The target is the protein component of ribonuclease P from Acidobacteriota.

Target sequence: MRHTLRPHERVRRRPEFLQAYEQGRKHHARFMTMFARECSLPAARLGVSATRKFGPAVVRNRAKRRARELFRHHKPMPGVDLVIIPRRGFDTVAFQELVTDFLSALRRLRVRVVANEGMAT

Starting binder: MKLSKKAKKVLKKLSPKEYKLFIRNVKKYAKKKGISVEEALELILERGGQNDDDRLDFVASQAGEEAQNLFYRIWFALNKDDIDYDE

A model of the two together, with the target as the first chain:
């Protein structure tokens, strides 16, 4: 199973991160700060702003992997750039706590997620 | 206190209104934490703490959209070269 997102699912360039910070809706959740910026792309994209002050490389890489997992499991509908700043505990708390925090943040920012198979019925 | 060249440059770009808003909120944060204003400035502008949490706690504690927008601009300006972009 891949632990990375496909290139079209990633926010990768500095100007795009800045656009999310300056133009996006913002929510300060328990384990993350989330920014959501509407865009005209045919996919949802994820960017992760793990700074060197967040921790050493192993900690930052773990945070990125967990963020990608959240995004894959609960994919936003196309047309949004989602940027996450990990907060204290993002890399260590139980994954279900991150899921709860992530979904609550998406709801607060009015970001819709793709329905799961069981929800589509 | 010894602010970095980057921090000094960021502060110099603030309008008088923005500077007042920033300093007022730094003083409130310092009082809440029981530290000097100089210690709070160092935490917010330079150290950030492990996981950058002291700086992000400062931003998250601000009332109102205007203050939060300003402080995320400051946060980005301080960190843009240190972000480990997902590539």
């Amino acid at each position: 199973m891949r632990h990375t997102l496909r290139p079209h699912e990633r926010v990768r360039r500095r100007p795009e991160f800045l656009q999310a910070y300056e133009q996006g809706r913002k929510h300060h959740a328990r384990f993350m700060t989330m920014f959501a910026r509407e865009c005209s792309l045919p996919a949802a994209r994820l960017g992760v702003s793990a700074t060197r002050k967040f921790g050493p490389a192993v900690v930052r890489n773990r945070a990125k992997r967990r963020a990608r997992e959240l995004f894959r499991h609960h994919k936003p509908m196309p047309g949004v750039d989602l940027v996450i700043i990990p907060r204290r505990g993002f890399d260590t708390v139980a994954f279900q706590e991150l899921v709860t925090d992530f979904l609550s943040a998406l709801r607060r920012l009015r970001v819709r997620v793709v329905a799961n198979e069981g929800m589509a019925t | 206190m010894k602010l970095s060249k980057k921090a000094k440059k960021v502060l110099k770009k603030l309008s008088p209104k923005e500077y007042k808003l920033f300093i007022r909120n730094v003083k409130k944060y310092a009082k809440k934490k029981g530290i000097s204003v100089e210690e709070a400035l160092e935490l917010i502008l330079e150290r950030g703490g492990q996981n950058d949490d002291d700086r992000l706690d400062f931003v998250a504690s601000q009332a109102g959209e205007e203050a939060q927008n300003l402080f995320y601009r400051i946060w980005f300006a301080l960190n843009k070269d240190d972000i480990d972009y997902d590539e």

All structures and binding outcomes here come from computation, not from measurement.

## Step 1

The replacements are Val59→Phe/Asp86→Gln. In the starting binder, the first reference, Val59 has no stable target contact and Asp86 forms a salt bridge with target Arg68. The variant scores level with the reference and is not kept. Neither new residue holds a contact, so that bridge appears dispensable.

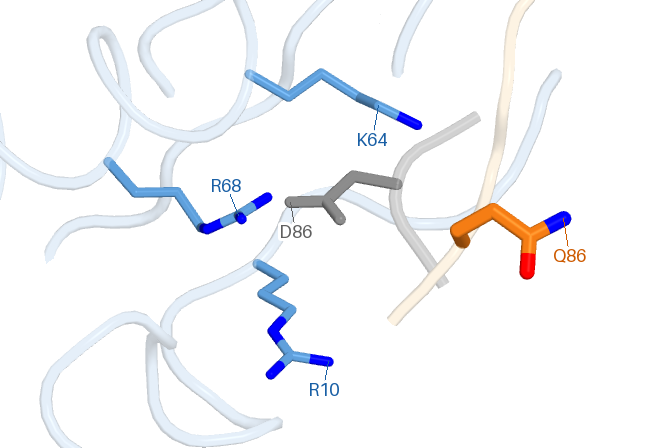
Asp86→Gln near Arg10, Lys64 and Arg68, with the old side chain gray, the new one orange and target residues blue. Each close-up shows one of several predicted models, with close polar atoms joined by dashes; the description keeps to bonds found in a majority of the models.

## Step 2

In Gln68→Leu/Phe76→Val/Asp81→Val, Gln68 originally rests on target His28, Phe76 covers target Arg14, Leu18 and Tyr21, and Asp81 pairs with that arginine. The predicted effect is negative. No reliable pose emerges; losing both a ring and a charge beside Arg14 may be responsible.

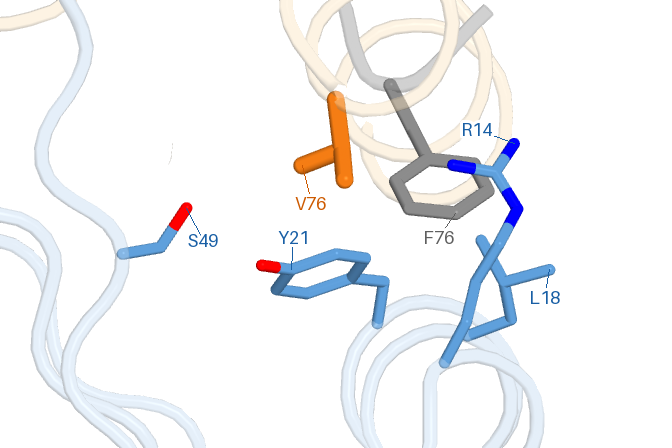
Phe76→Val near target Arg14, Leu18 and Tyr21.

## Step 3

Next comes Arg47→Asp/Asp82→Tyr/Ile83→Arg. Arg47 grazes target Lys53, Asp82 holds target Arg52 by a salt bridge and a backbone hydrogen bond, and Ile83 lies against target Ser49. This design scores far below the reference. Its placement is uncertain, but removing an acid and adding an arginine plausibly suits this basic region poorly.

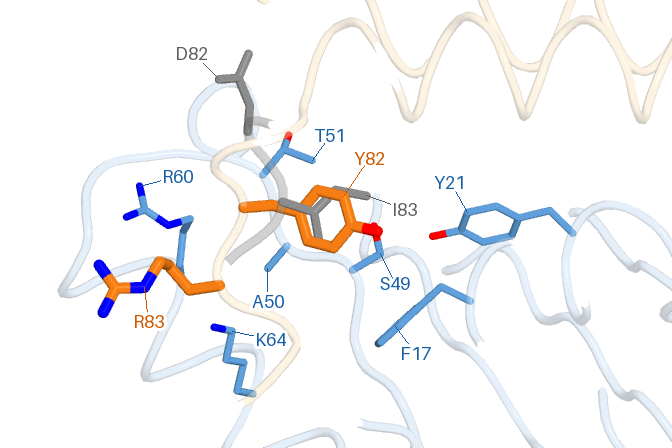
Asp82→Tyr/Ile83→Arg near target Ser49, Ala50, Thr51 and Arg60.

## Step 4

Arg55→Leu/Tyr72→Arg changes an arginine near the like-charged target Lys53, and a tyrosine that packs against target Lys26, His28, Thr33, Phe35 and Ile85, hydrogen-bonding to His28 and Thr33. The variant is expected to be a weaker binder. The model cannot place it confidently, probably because arginine is a poor substitute for a ring on this partly hydrophobic strand surface.

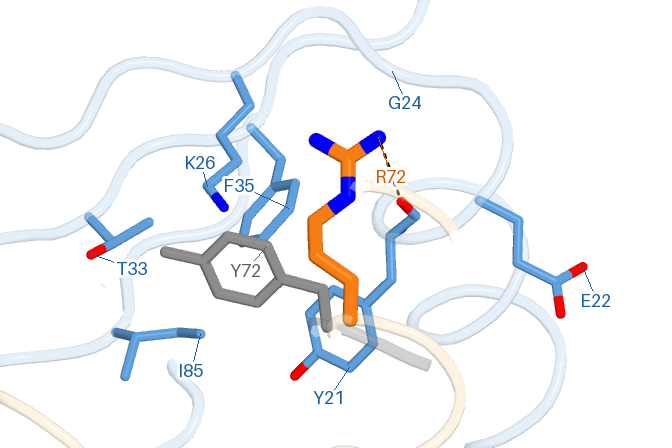
Tyr72→Arg near target Lys26, Thr33, Phe35 and Ile85.

## Step 5

Before Arg47→Glu/Lys80→Leu/Glu87→Asn, Arg47 and Lys80 only brush target Lys53 and Arg14, respectively, and the Glu87 backbone hydrogen-bonds to target Arg10. The score is essentially unchanged, and the reference stays. Leu80 packs against Arg14, and Asn87 adds hydrogen bonds to the backbone of target Val11 and Leu46. Losing the Phe76 contact with Arg14 and the Asp86 salt bridge may offset these gains.

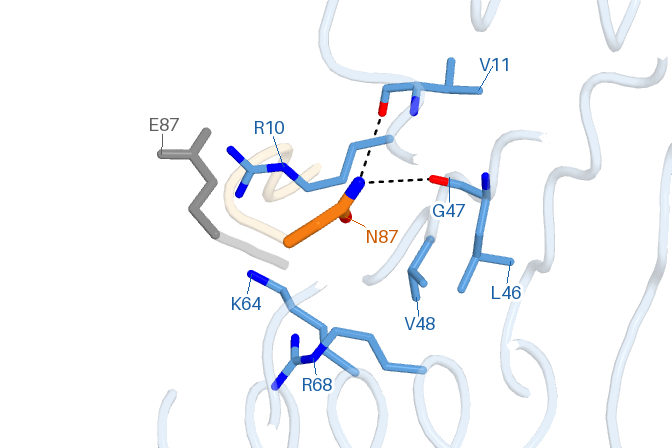
Glu87→Asn near target Arg10, Val11 and Leu46, with the old binder superimposed on the new pose.

## Step 6

Asp53→Leu/Ile83→Phe alters an aspartate that engages target Arg87 and Arg88, and the isoleucine on target Ser49. The predicted effect is neutral, so neither replacement is retained. Leu53 loses its contacts, while Phe83 extends to target Thr51. Either the changes cancel or neither matters much.

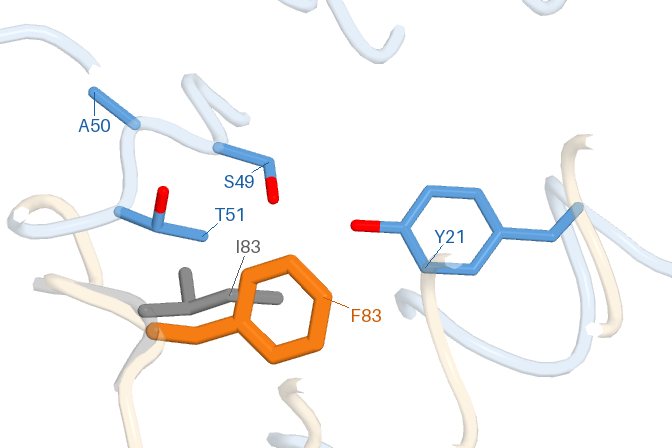
Ile83→Phe near target Ser49, Ala50 and Thr51.

## Step 7

In Asn25→Leu/Leu56→Ile, the old Asn25 has no lasting target contact and Leu56 just reaches target Ile85. The variant is superior by the score and becomes the reference. Ile56 packs against target His28, Leu25 stays off the interface, and Asp82 gains packing on target Thr51 and Arg52. A closer fit may help, though neither replacement is tested alone.

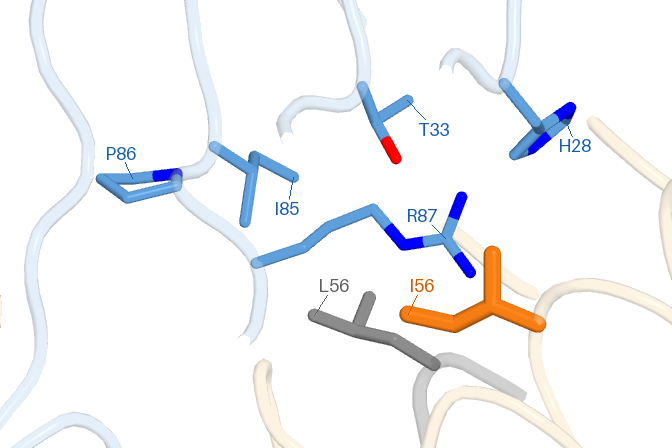
Leu56→Ile near target His28, Ile85 and Arg87.

## Step 8

Tyr72→Glu/Phe76→Tyr/Ile83→Val changes the ring on target Lys26, His28, Phe35 and Ile85, the ring on target Arg14, Leu18 and Tyr21, and the isoleucine on target Ser49 and Thr51. A much weaker binder is predicted, with no dependable pose. Glu72 is the likeliest cause, since it puts a charge where an aromatic ring covers hydrophobic side chains.

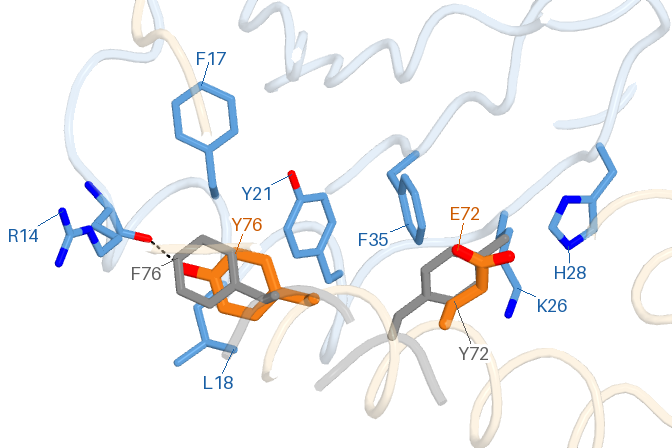
Tyr72→Glu/Phe76→Tyr near target Leu18, Tyr21, His28 and Phe35.

## Step 9

With Phe76→Tyr/Tyr85→Leu, the residues replaced are Phe76, on target Arg14, Leu18 and Tyr21, and Tyr85, on target Arg14 and Phe17. The design scores about the same as the reference, which stands. Both new residues preserve this packing, and Tyr76 adds a hydrogen bond to the Arg14 backbone. Tyr76 therefore seems an unlikely cause of the drop in step 8.

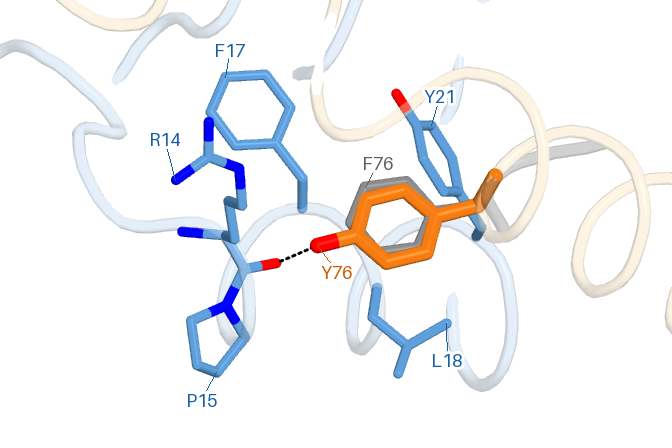
Phe76→Tyr near target Arg14, Leu18 and Tyr21.

## Step 10

Ile23→Met/Gln62→Tyr involves two helical binder positions without steady target contacts. The predicted effect is positive, and both replacements carry forward. Neither new side chain engages the target, although binder Glu46 and Gln50 gain hydrogen bonds to target Lys53, Phe54 and Asp91. Any benefit is presumably indirect; direct contacts do not explain it.

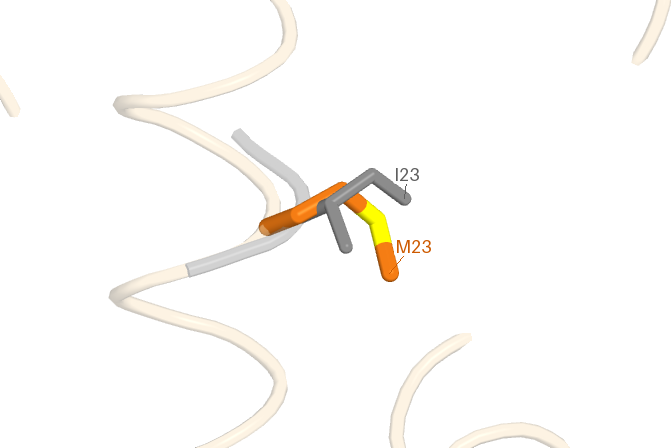
Ile23→Met, with no target residue close enough to draw.

## Step 11

Arg47→Glu/Tyr72→Phe/Phe76→Asn replaces the arginine skimming target Lys53, the tyrosine hydrogen-bonded to target His28, and the ring on target Arg14, Leu18 and Tyr21. The result is far inferior by the score. Phe72 still packs but loses the hydrogen bond, Asn76 no longer covers Arg14, and Asp81 loses its bridge to that arginine. Glu47, tolerated in step 5, is less suspect than the two ring changes.

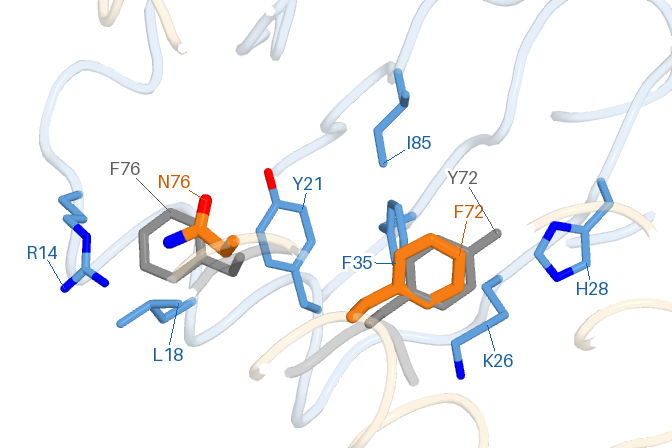
Tyr72→Phe/Phe76→Asn near target Arg14, Leu18, Tyr21 and His28.

## Step 12

In Leu43→Ile/Asn69→Thr/Glu87→Val, Leu43 starts without a stable target contact, Asn69 hydrogen-bonds to target Lys26, and the Glu87 backbone bonds to target Arg10. This variant is expected to be a stronger binder and is the new reference. Ile43 stays off the interface, and Thr69 packs against target Glu22. Val87 rests on target Arg10 and Val48 and makes a backbone hydrogen bond with target Leu5. A better-anchored tail is a plausible reason, though the credit cannot be divided.

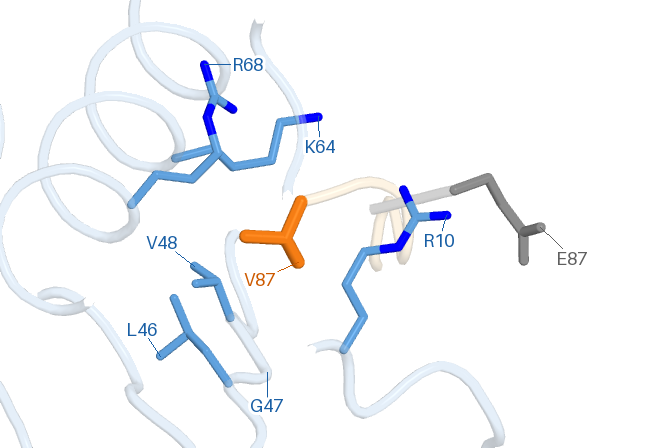
Glu87→Val near target Arg10, Leu46 and Val48, with the old binder superimposed on the new pose.

## Step 13

Arg73→Tyr/Tyr85→Glu removes an arginine paired with target Glu22 and a tyrosine lying on target Arg12, Arg14 and Phe17. The predicted effect is strongly negative. Tyr73 makes only glancing contact, Glu85 packs on target Phe17 and Ser49 without either arginine, and Val87 loses its hold on target Leu5 and Val48. Given the tolerance of Leu85 in step 9, this site may need hydrophobic bulk, but the lost salt bridge could also matter.

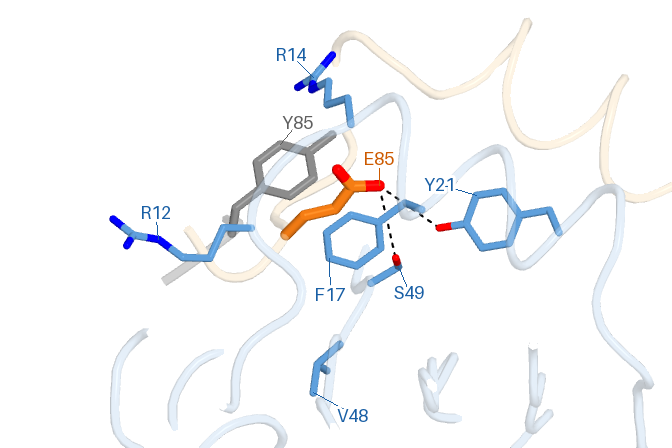
Tyr85→Glu near target Arg12, Arg14, Phe17 and Ser49.

## Step 14

Glu65→Lys/Asp82→Phe changes two acids, which form salt bridges with target Lys26 and Arg52, respectively. The design scores well below the reference, a large drop. Lys65 hydrogen-bonds to the backbone of target Glu22 and Gly24, and Phe82 keeps packing and backbone bonding with Arg52. Both bridges are gone, however, which probably outweighs these contacts.

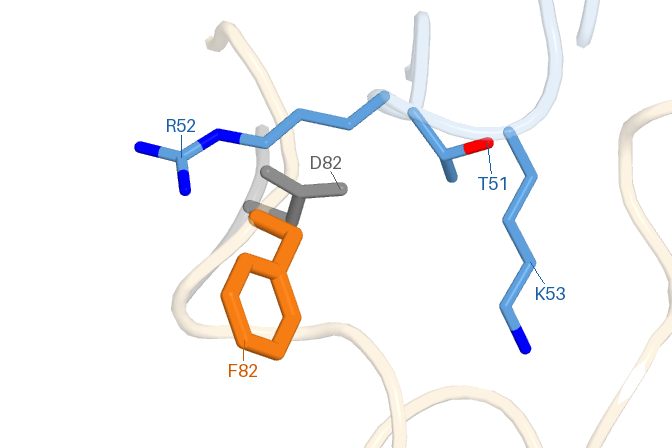
Asp82→Phe near target Thr51, Arg52 and Lys53.

## Step 15

Glu65→Asp/Tyr72→Phe shortens the acid paired with target Lys26 and removes the hydroxyl bonded to target His28. The variant is inferior by the score. Asp65 retains the salt bridge and Phe72 the packing, so the missing hydroxyl is the likelier cause, even though binder Gln68 now bonds to His28.

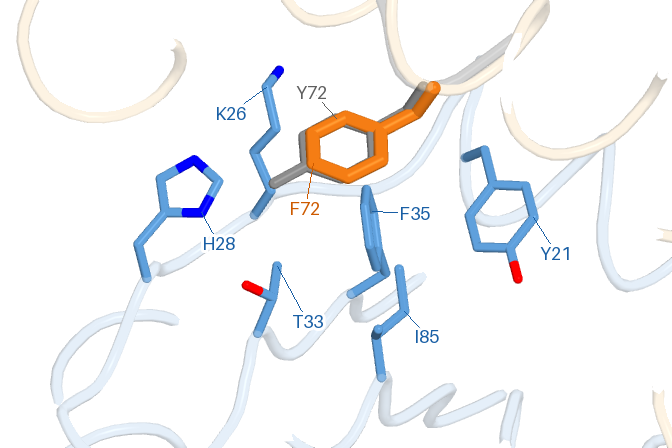
Tyr72→Phe near target Lys26, His28, Phe35 and Ile85.

## Step 16

Before Asp52→Glu/Asp82→Asn/Ile83→Tyr, Asp52 lightly touches target Arg88, Asp82 grips target Thr51 and Arg52, and Ile83 sits on target Ser49. A far weaker binder is expected. Glu52 only skims the target, Tyr83 packs like the tolerated Phe83 of step 6, and Asn82 keeps just a backbone hydrogen bond to Arg52. Since asparagine resembles aspartate in size, the lost charge is the leading suspect.

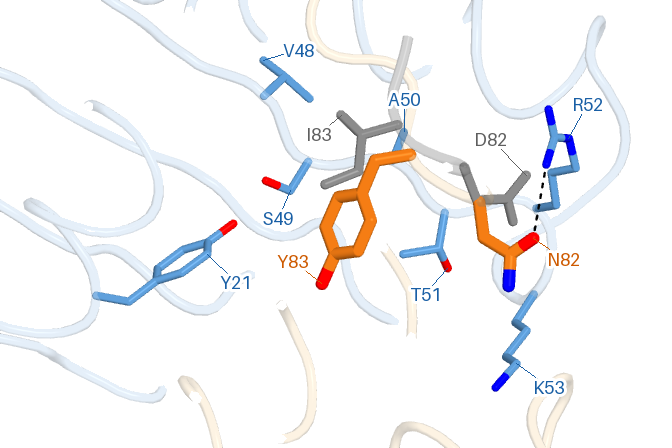
Asp82→Asn/Ile83→Tyr near target Ser49, Thr51 and Arg52.

## The final design and what the target wants

The best design is the reference from step 12, carrying Ile23→Met/Asn25→Leu/Leu43→Ile/Leu56→Ile/Gln62→Tyr/Asn69→Thr/Glu87→Val. It scores far above the start, and its interface is predicted with confidence.

Final binder: MKLSKKAKKVLKKLSPKEYKLFMRLVKKYAKKKGISVEEALEIILERGGQNDDDRIDFVASYAGEEAQTLFYRIWFALNKDDIDYDV

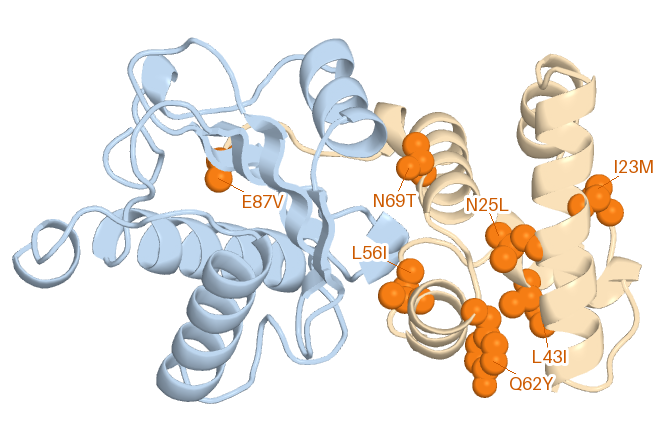
The whole final complex, with the target pale blue, the binder pale orange and side chains that differ from the start as orange spheres.

The predictions favor an aromatic helix face followed by an acidic stretch and a tail with hydrophobic anchors. Binder position 72 prefers tyrosine, which covers target Phe35 and Ile85 and bonds to His28. Position 76 suits phenylalanine or tyrosine against target Leu18 and Tyr21. Trp75 packs on target Tyr21, Ser49, Thr51 and Ile85, but is never varied.

Among charged residues, the predictions favor keeping Asp82 opposite target Arg52, and more tentatively Glu65, Arg73 and Asp81 opposite target Lys26, Glu22 and Arg14. The salt bridges of binder Asp53 and Asp86 appear less important. In the tail, tyrosine or leucine at 85 suits target Phe17, and valine at 87 fits against target Val48.

The replacements to avoid are those that remove the ring or hydroxyl at 72, shrink 76, neutralize 82 or put an acid at 85. Every step changes several residues together, so these preferences remain inferences.